Side-chain changes in a minibinder for an LprI-like domain

The starting design was a 66-residue minibinder modelled with two helices against its target, a lysozyme inhibitor LprI-like N-terminal domain-containing protein from Alphaproteobacteria.

Target sequence: MIWRTIILALLPATAFAQEMQVDRQQVLECFRAAPLDAAPPACIGDAAAACQRLPGGETTLGAAECLNAEAGVWDDVLNAEYRDAMARICDHGGAALAEQLRDAQRVWIAFRDTECGLRDGIWAGGTIRVIIAGNRVLRETTERALELRDLGRIE

Starting design: QDADDEALRPVVDLYLDALEEAVENGQPAKVRELYESALIQYGSAARQGSPAVQRFLDAYREAVRR

From the binder's first helix, A7 and L8 lay against target R53, V11 against Q52, E58 and A63, and L14 against T60. Binder Y15 and A18 reached target I128, and Y15 also met I131 and hydrogen-bonded to N135. The second helix placed K30 and L34 on target W123, while E33 and E36 formed salt bridges with the target's arginines. Further along it, S37, Q41, Y42 and S44 made hydrogen bonds across the interface.

All structures and outcomes described here came from computational prediction, and none was measured in a laboratory. Each variant was compared with the parent, meaning the best design up to that point.

(1) S37Q with S44D left predicted binding about unchanged, and neither change was kept. Glutamine preserved the serine's hydrogen bond to target N135 and also reached I132. At binder position 44, a hydroxyl that had bonded to target D46 and the backbone of A42 gave way to a negative charge close to D46. A gain and a repulsion may have cancelled.

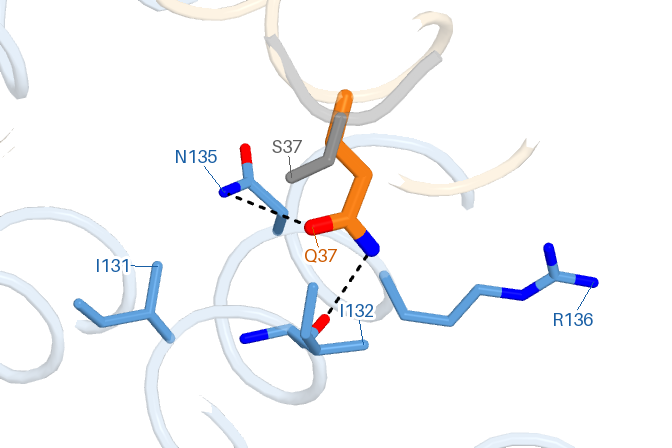
S37Q beside target I131, I132, N135 and R136, with the old side chain gray, the new one orange and target residues blue. Throughout, dashed lines are the polar contacts of just the one model drawn; the text goes by what most predictions agree on, which may be fewer bonds.

(2) S37E with S44D was inferior by the score and was discarded. E37 formed a salt bridge with target R139, but lacked the hydrogen bond to N135, and binder E36 lost its own bridge to R139. Since the previous variant also carried S44D, the difference pointed to position 37, where a carboxylate seemed less suitable than a neutral amide.

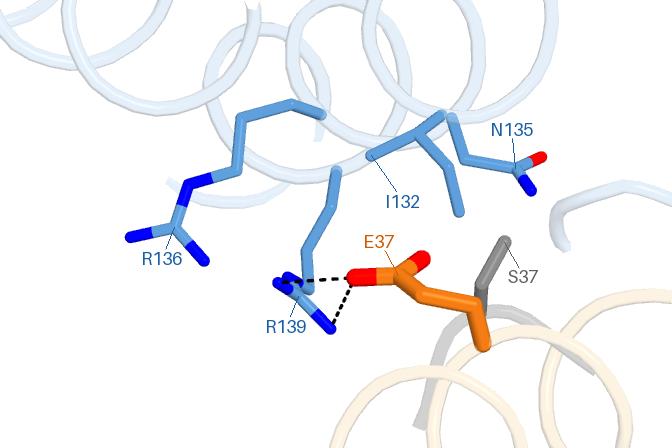
S37E with target I132, N135, R136 and R139.

(3) D4G with S37L was predicted to boost binding, and this variant became the parent. Leucine gave up the hydrogen bond to target N135 but rested on both I132 and N135, plausibly covering nonpolar surface that serine left open. In the first helix, D4 had only grazed target R53, whereas G4 bonded to it through the backbone. Either change could have supplied the gain.

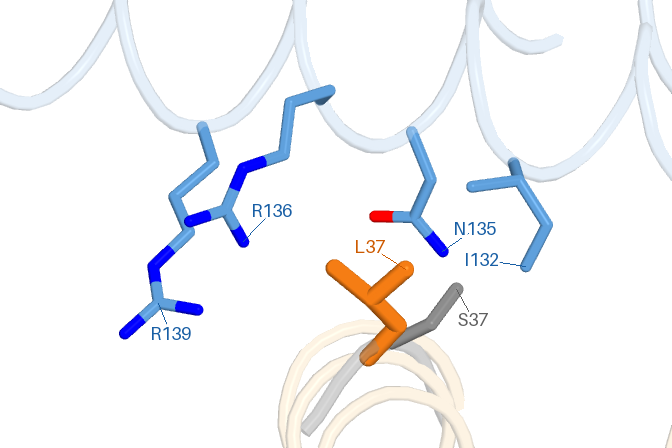
S37L among target I132, N135, R136 and R139.

(4) Y42K was computed to be highly unfavorable and was rejected. The binder's tyrosine had laid its ring against target A49 and hydrogen-bonded to Q52; with lysine, the binder could not be placed reliably. Losing the ring and adding a positive charge in the region of target R53 might both have mattered.

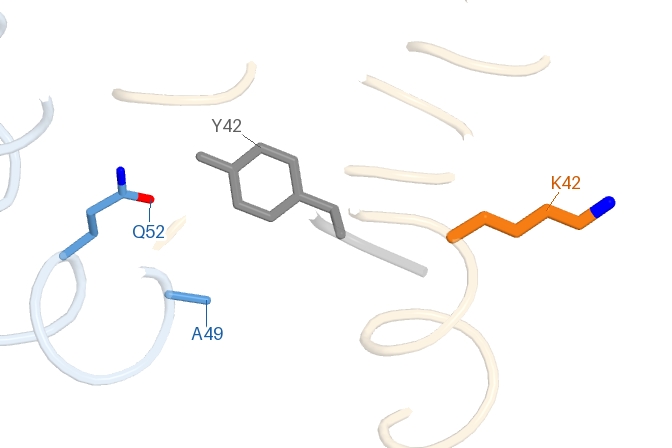
Y42K with target A49 and Q52, the variant laid onto the earlier design's pose.

(5) L8V was expected to reduce affinity sharply, so leucine stayed. In the parent it spanned target A49 and R53, but the shorter valine held no consistent contact. Binder Y42 also left A49, and Q41 lost its hydrogen bond to target Q52, suggesting that the leucine's reach supported the neighboring contacts as well.

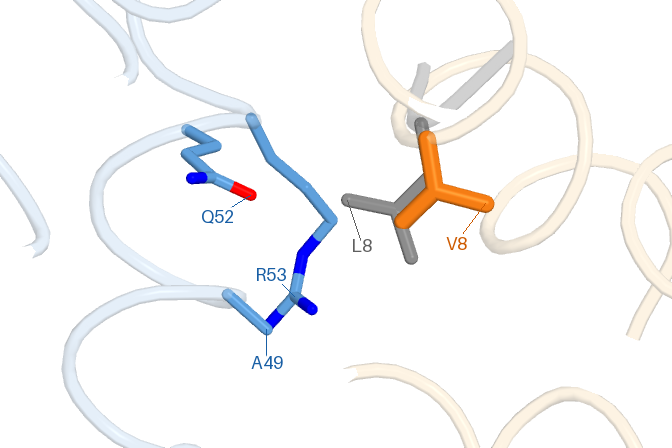
L8V near target A49, Q52 and R53.

(6) L37F was superior by the score and gave the next parent. The phenyl ring retained the leucine's contacts with target I132 and N135 and extended to R136 and R139, while binder E33 gained a salt bridge with R136. Arginine offers a hydrocarbon stem and a flat charged head, both of which can lie against an aromatic ring, and this probably explained the improvement.

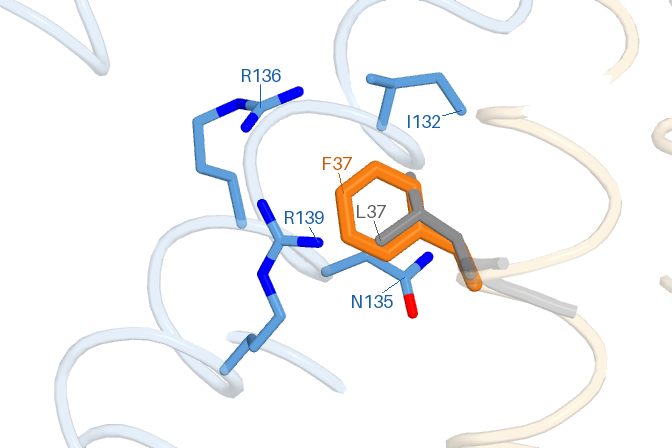
L37F against target I132, N135, R136 and R139.

(7) With L8E and F37M, predicted binding was much weaker, and the parent was retained. E8 hardly met target R53, despite their opposite charges, and no longer covered A49. Methionine kept the ring's contacts with target I132, N135 and R136 but missed R139. Both changes reduced packing, and their costs could not be separated.

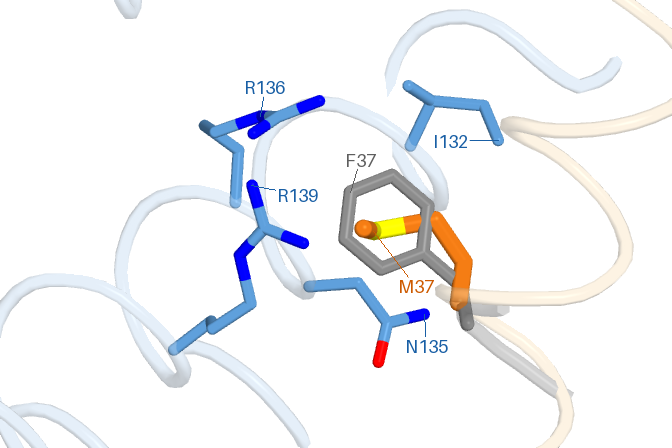
F37M with target I132, N135, R136 and R139.

(8) Y15F was predicted to diminish binding greatly and was dropped. The ring still sat on target I128 and I131, but without the hydroxyl it could not hydrogen-bond to N135. Binder E33 also lost target R136, and F37 lost R139. The hydroxyl therefore appeared to help position both helices against the target.

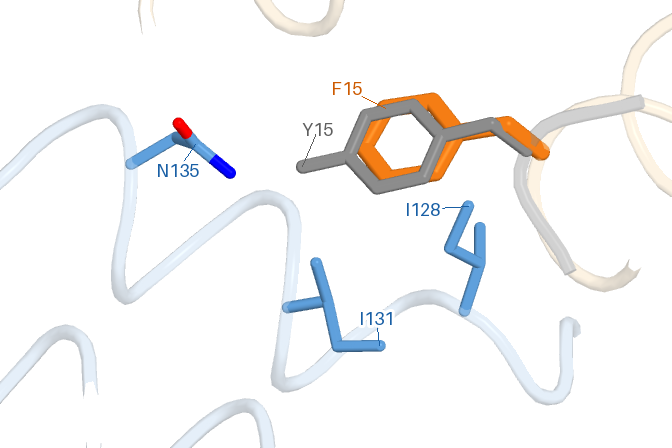
Y15F beside target I128, I131 and N135.

(9) L14S with F37S was far inferior by the score and was not pursued. S37 restored the original hydrogen bond to target N135 but surrendered I132, R136 and R139. S14 only brushed target T60, on which leucine had rested, and nearby binder V11 came away from Q52, E58 and A63. Small polar side chains seemed to leave too much surface uncovered.

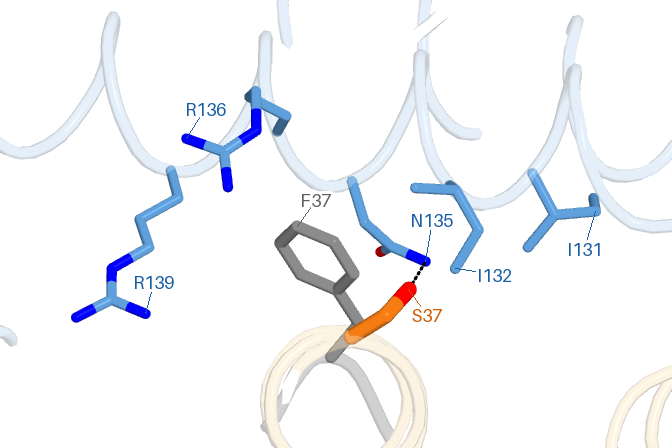
F37S with target I131, I132, N135, R136 and R139.

(10) E33K with E36Y was expected to reduce affinity severely, and both glutamates were kept. In the parent, E33 paired with target R119 and R136 and hydrogen-bonded to W123, while E36 paired with R139. The variant had no dependable binding arrangement. Removing both acids and introducing a lysine presumably turned attraction to this basic patch into repulsion.

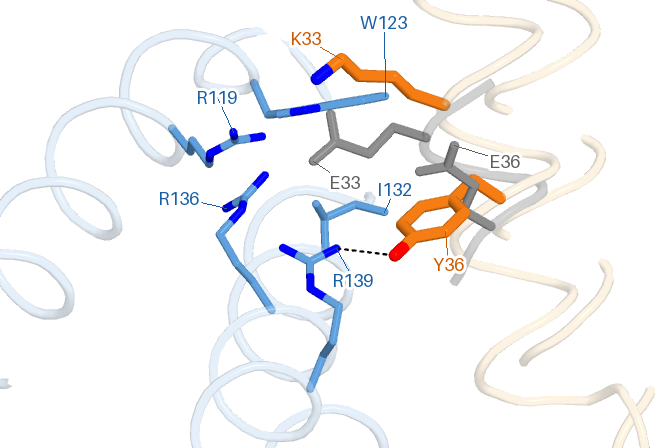
E33K and E36Y with target R119, W123, I132, R136 and R139.

(11) Q41Y was computed to be strongly unfavorable and was set aside. Glutamine had hydrogen-bonded to target Q52 and lain against L67. The binder now adopted a different pose, with Y41 among target C116, G117, D120, A133, R136 and V137. The ring was probably too bulky for the original site, and its new hydrogen bonds evidently did not compensate.

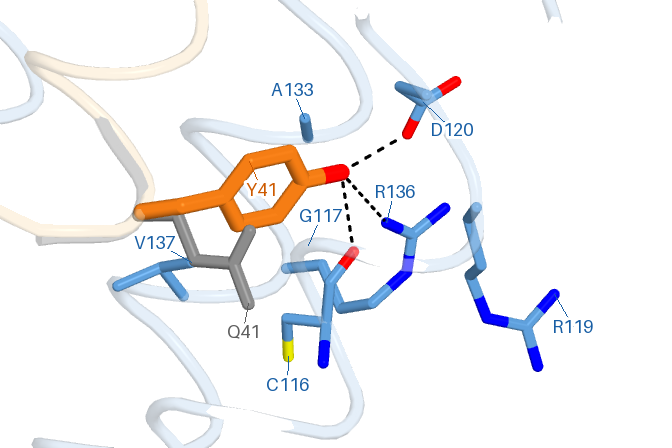
Q41Y with target C116, G117, R119, D120, A133, R136 and V137, the old binder laid onto the new pose.

(12) For S44P with A45E, predicted binding was far weaker, leaving the parent in place. Proline could not donate the serine's hydrogen bond to target D46 and may also have distorted the second helix. Binder A45 had been at the fringe of target R53, yet glutamate formed no lasting contact there to offset the loss.

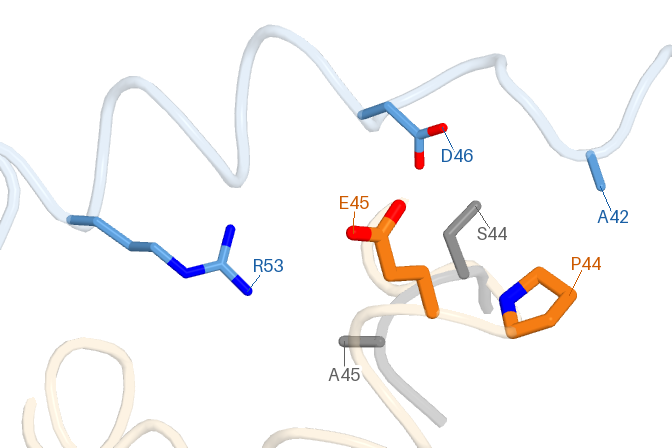
S44P and A45E near target A42, D46 and R53.

(13) F37D with R47P was markedly inferior by the score and was discarded. Aspartate touched only target N135 and made no salt bridge to the adjacent arginines, while binder E33 lost its bridge to R136. Binder R47 had only skimmed target A42, and proline lost even that contact. Removal of the ring and strain from a helical proline were both plausible causes.

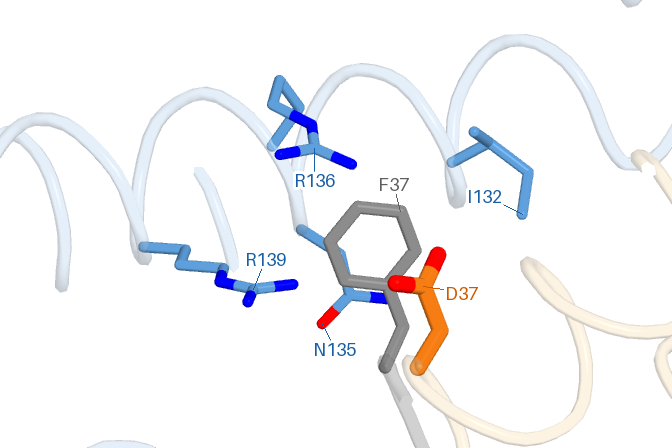
F37D with target I132, N135, R136 and R139.

(14) A18Y was predicted to diminish binding substantially, so alanine remained. Where the methyl group had met only target I128, tyrosine added W123, G126 and a hydrogen bond to the backbone of T127. However, binder L14 shifted from target T60 to I128, and V11 lost Q52. The large ring seemed to win local contacts by levering the first helix out of position.

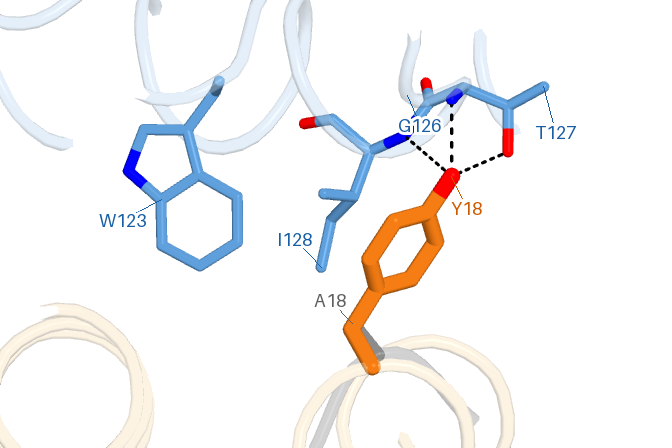
A18Y against target W123, G126, T127 and I128.

(15) A7G with L34I was essentially level with the parent by the score and was not adopted. Isoleucine rested on target W123 as leucine had, whereas glycine gave up most of the alanine's contact with R53. Elsewhere, binder Q41 gained target G45, while Y15 left I128 and E36 lost R139. These shifts may have balanced out.

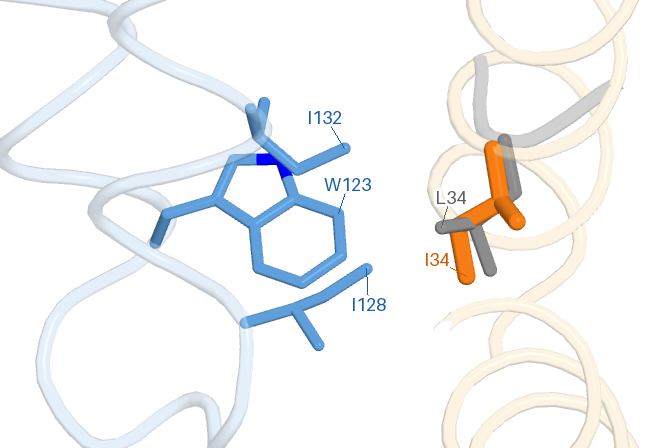
L34I beside target W123, I128 and I132.

(16) L34A was expected to reduce affinity considerably and was rejected. Alanine scarcely reached target W123, although binder A18 now made contact with that residue. Together with the tolerance of isoleucine, this suggested that position 34 needed a sizeable hydrophobic side chain to cover the indole ring.

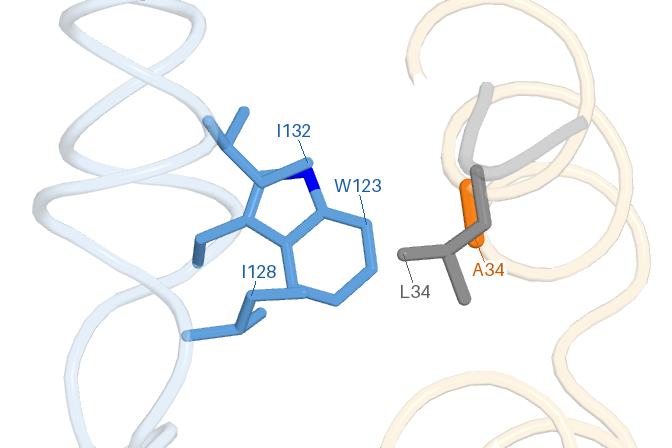
L34A beside target W123, I128 and I132.

(17) A18E with E33S was computed to be very unfavorable, and neither change was carried forward. S33 lost the salt bridges to target R119 and R136 and the hydrogen bond to W123, and binder E36 also lost R139. E18 meanwhile placed a charge against the largely nonpolar target W123 and I128. Either the missing acid or the new one could have been responsible.

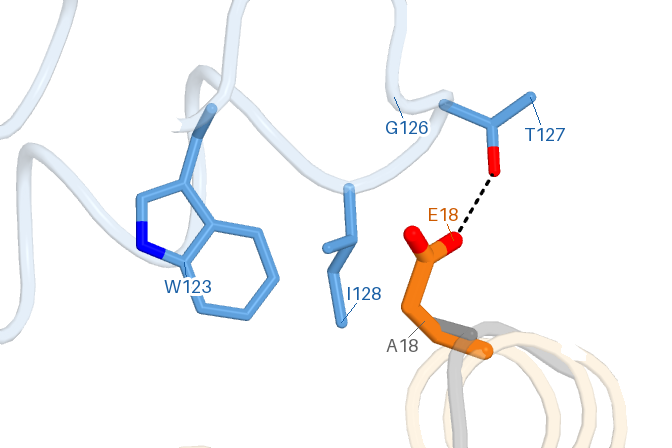
A18E with target W123, G126, T127 and I128.

(18) With L14N and Y15F, predicted binding was much weaker, and the parent again stood. Asparagine made only glancing contact with target T60, and F15 once more lacked the hydrogen bond to N135. Binder Q41 picked up a bond to N135 without rescuing the variant. Because Y15F had been so costly alone, the effect of L14N remained uncertain.

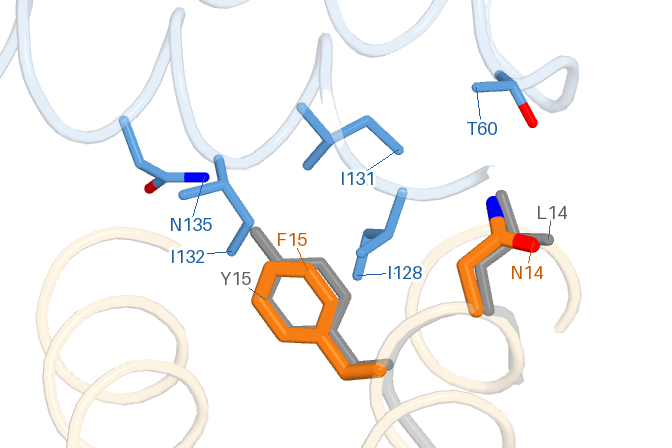
Y15F and L14N with target T60, I128, I131, I132 and N135.

(19) L34I with I40L was expected to enhance affinity, and both changes were kept. I34 stayed on target W123, and L40 held the isoleucine's contact with R139 while also reaching target I44 in a loop. The shifts at binder Y15, E36 and Q41 matched those in variant 15. The extra nonpolar contact of L40 was thus a plausible source of the gain, although I40L was never tested alone.

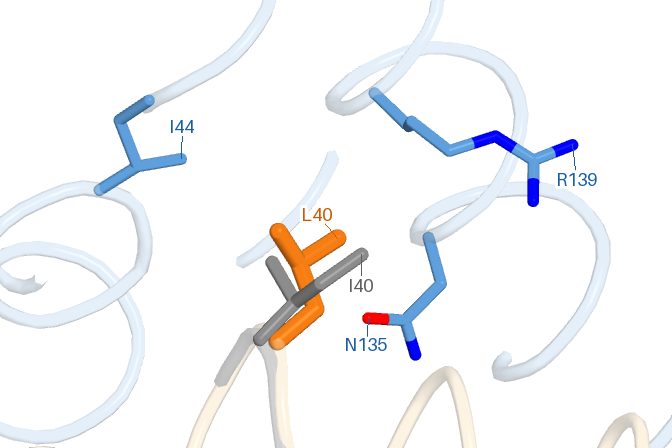
I40L with target I44, N135 and R139.

This last variant was the best overall. It differed from the starting design by D4G, L34I, S37F and I40L, was far superior to it by the score, and had a confidently predicted interface.

Final design: QDAGDEALRPVVDLYLDALEEAVENGQPAKVREIYEFALLQYGSAARQGSPAVQRFLDAYREAVRR

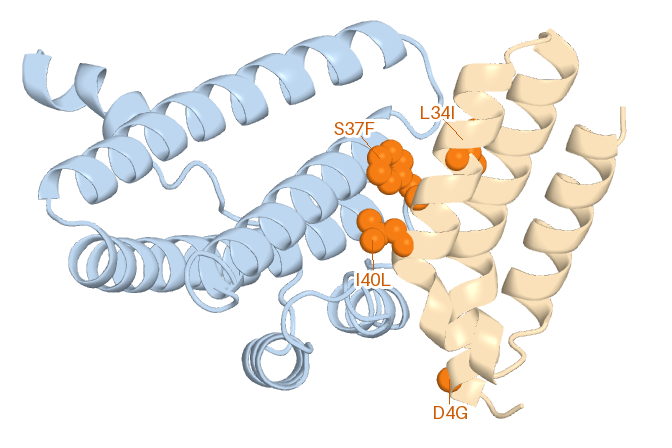
The whole final complex, with the target pale blue, the binder pale orange and the side chains that differ from the start as orange spheres.

Taken together, the predictions favored hydrophobic side chains of well-matched size, held in place by specific polar contacts. Binder position 37 did best with phenylalanine across target I132, N135, R136 and R139. Position 8 needed the reach of leucine toward target A49 and R53, and position 34 needed leucine or isoleucine on W123. Binder Y15 was favored for its hydroxyl bond to target N135, and Q41 and Y42 for their bonds to Q52. Evidence from paired changes, which was less direct, supported leucine at binder positions 14 and 40, serine at 44 and glutamates at 33 and 36 facing the target's arginines, although the final design did without the E36 salt bridge.

The predictions disfavored anything larger than alanine among the residues tried at binder position 18, a bulky ring at 41, and shortened side chains at 8 or 34. Variants with lysine at 33 or 42, an acid at 8 or 37, or proline in the second helix also fared poorly. A nearby arginine was not sufficient reason to add an acid, and new contacts were of little predicted value when they displaced those already holding the two helices to the target.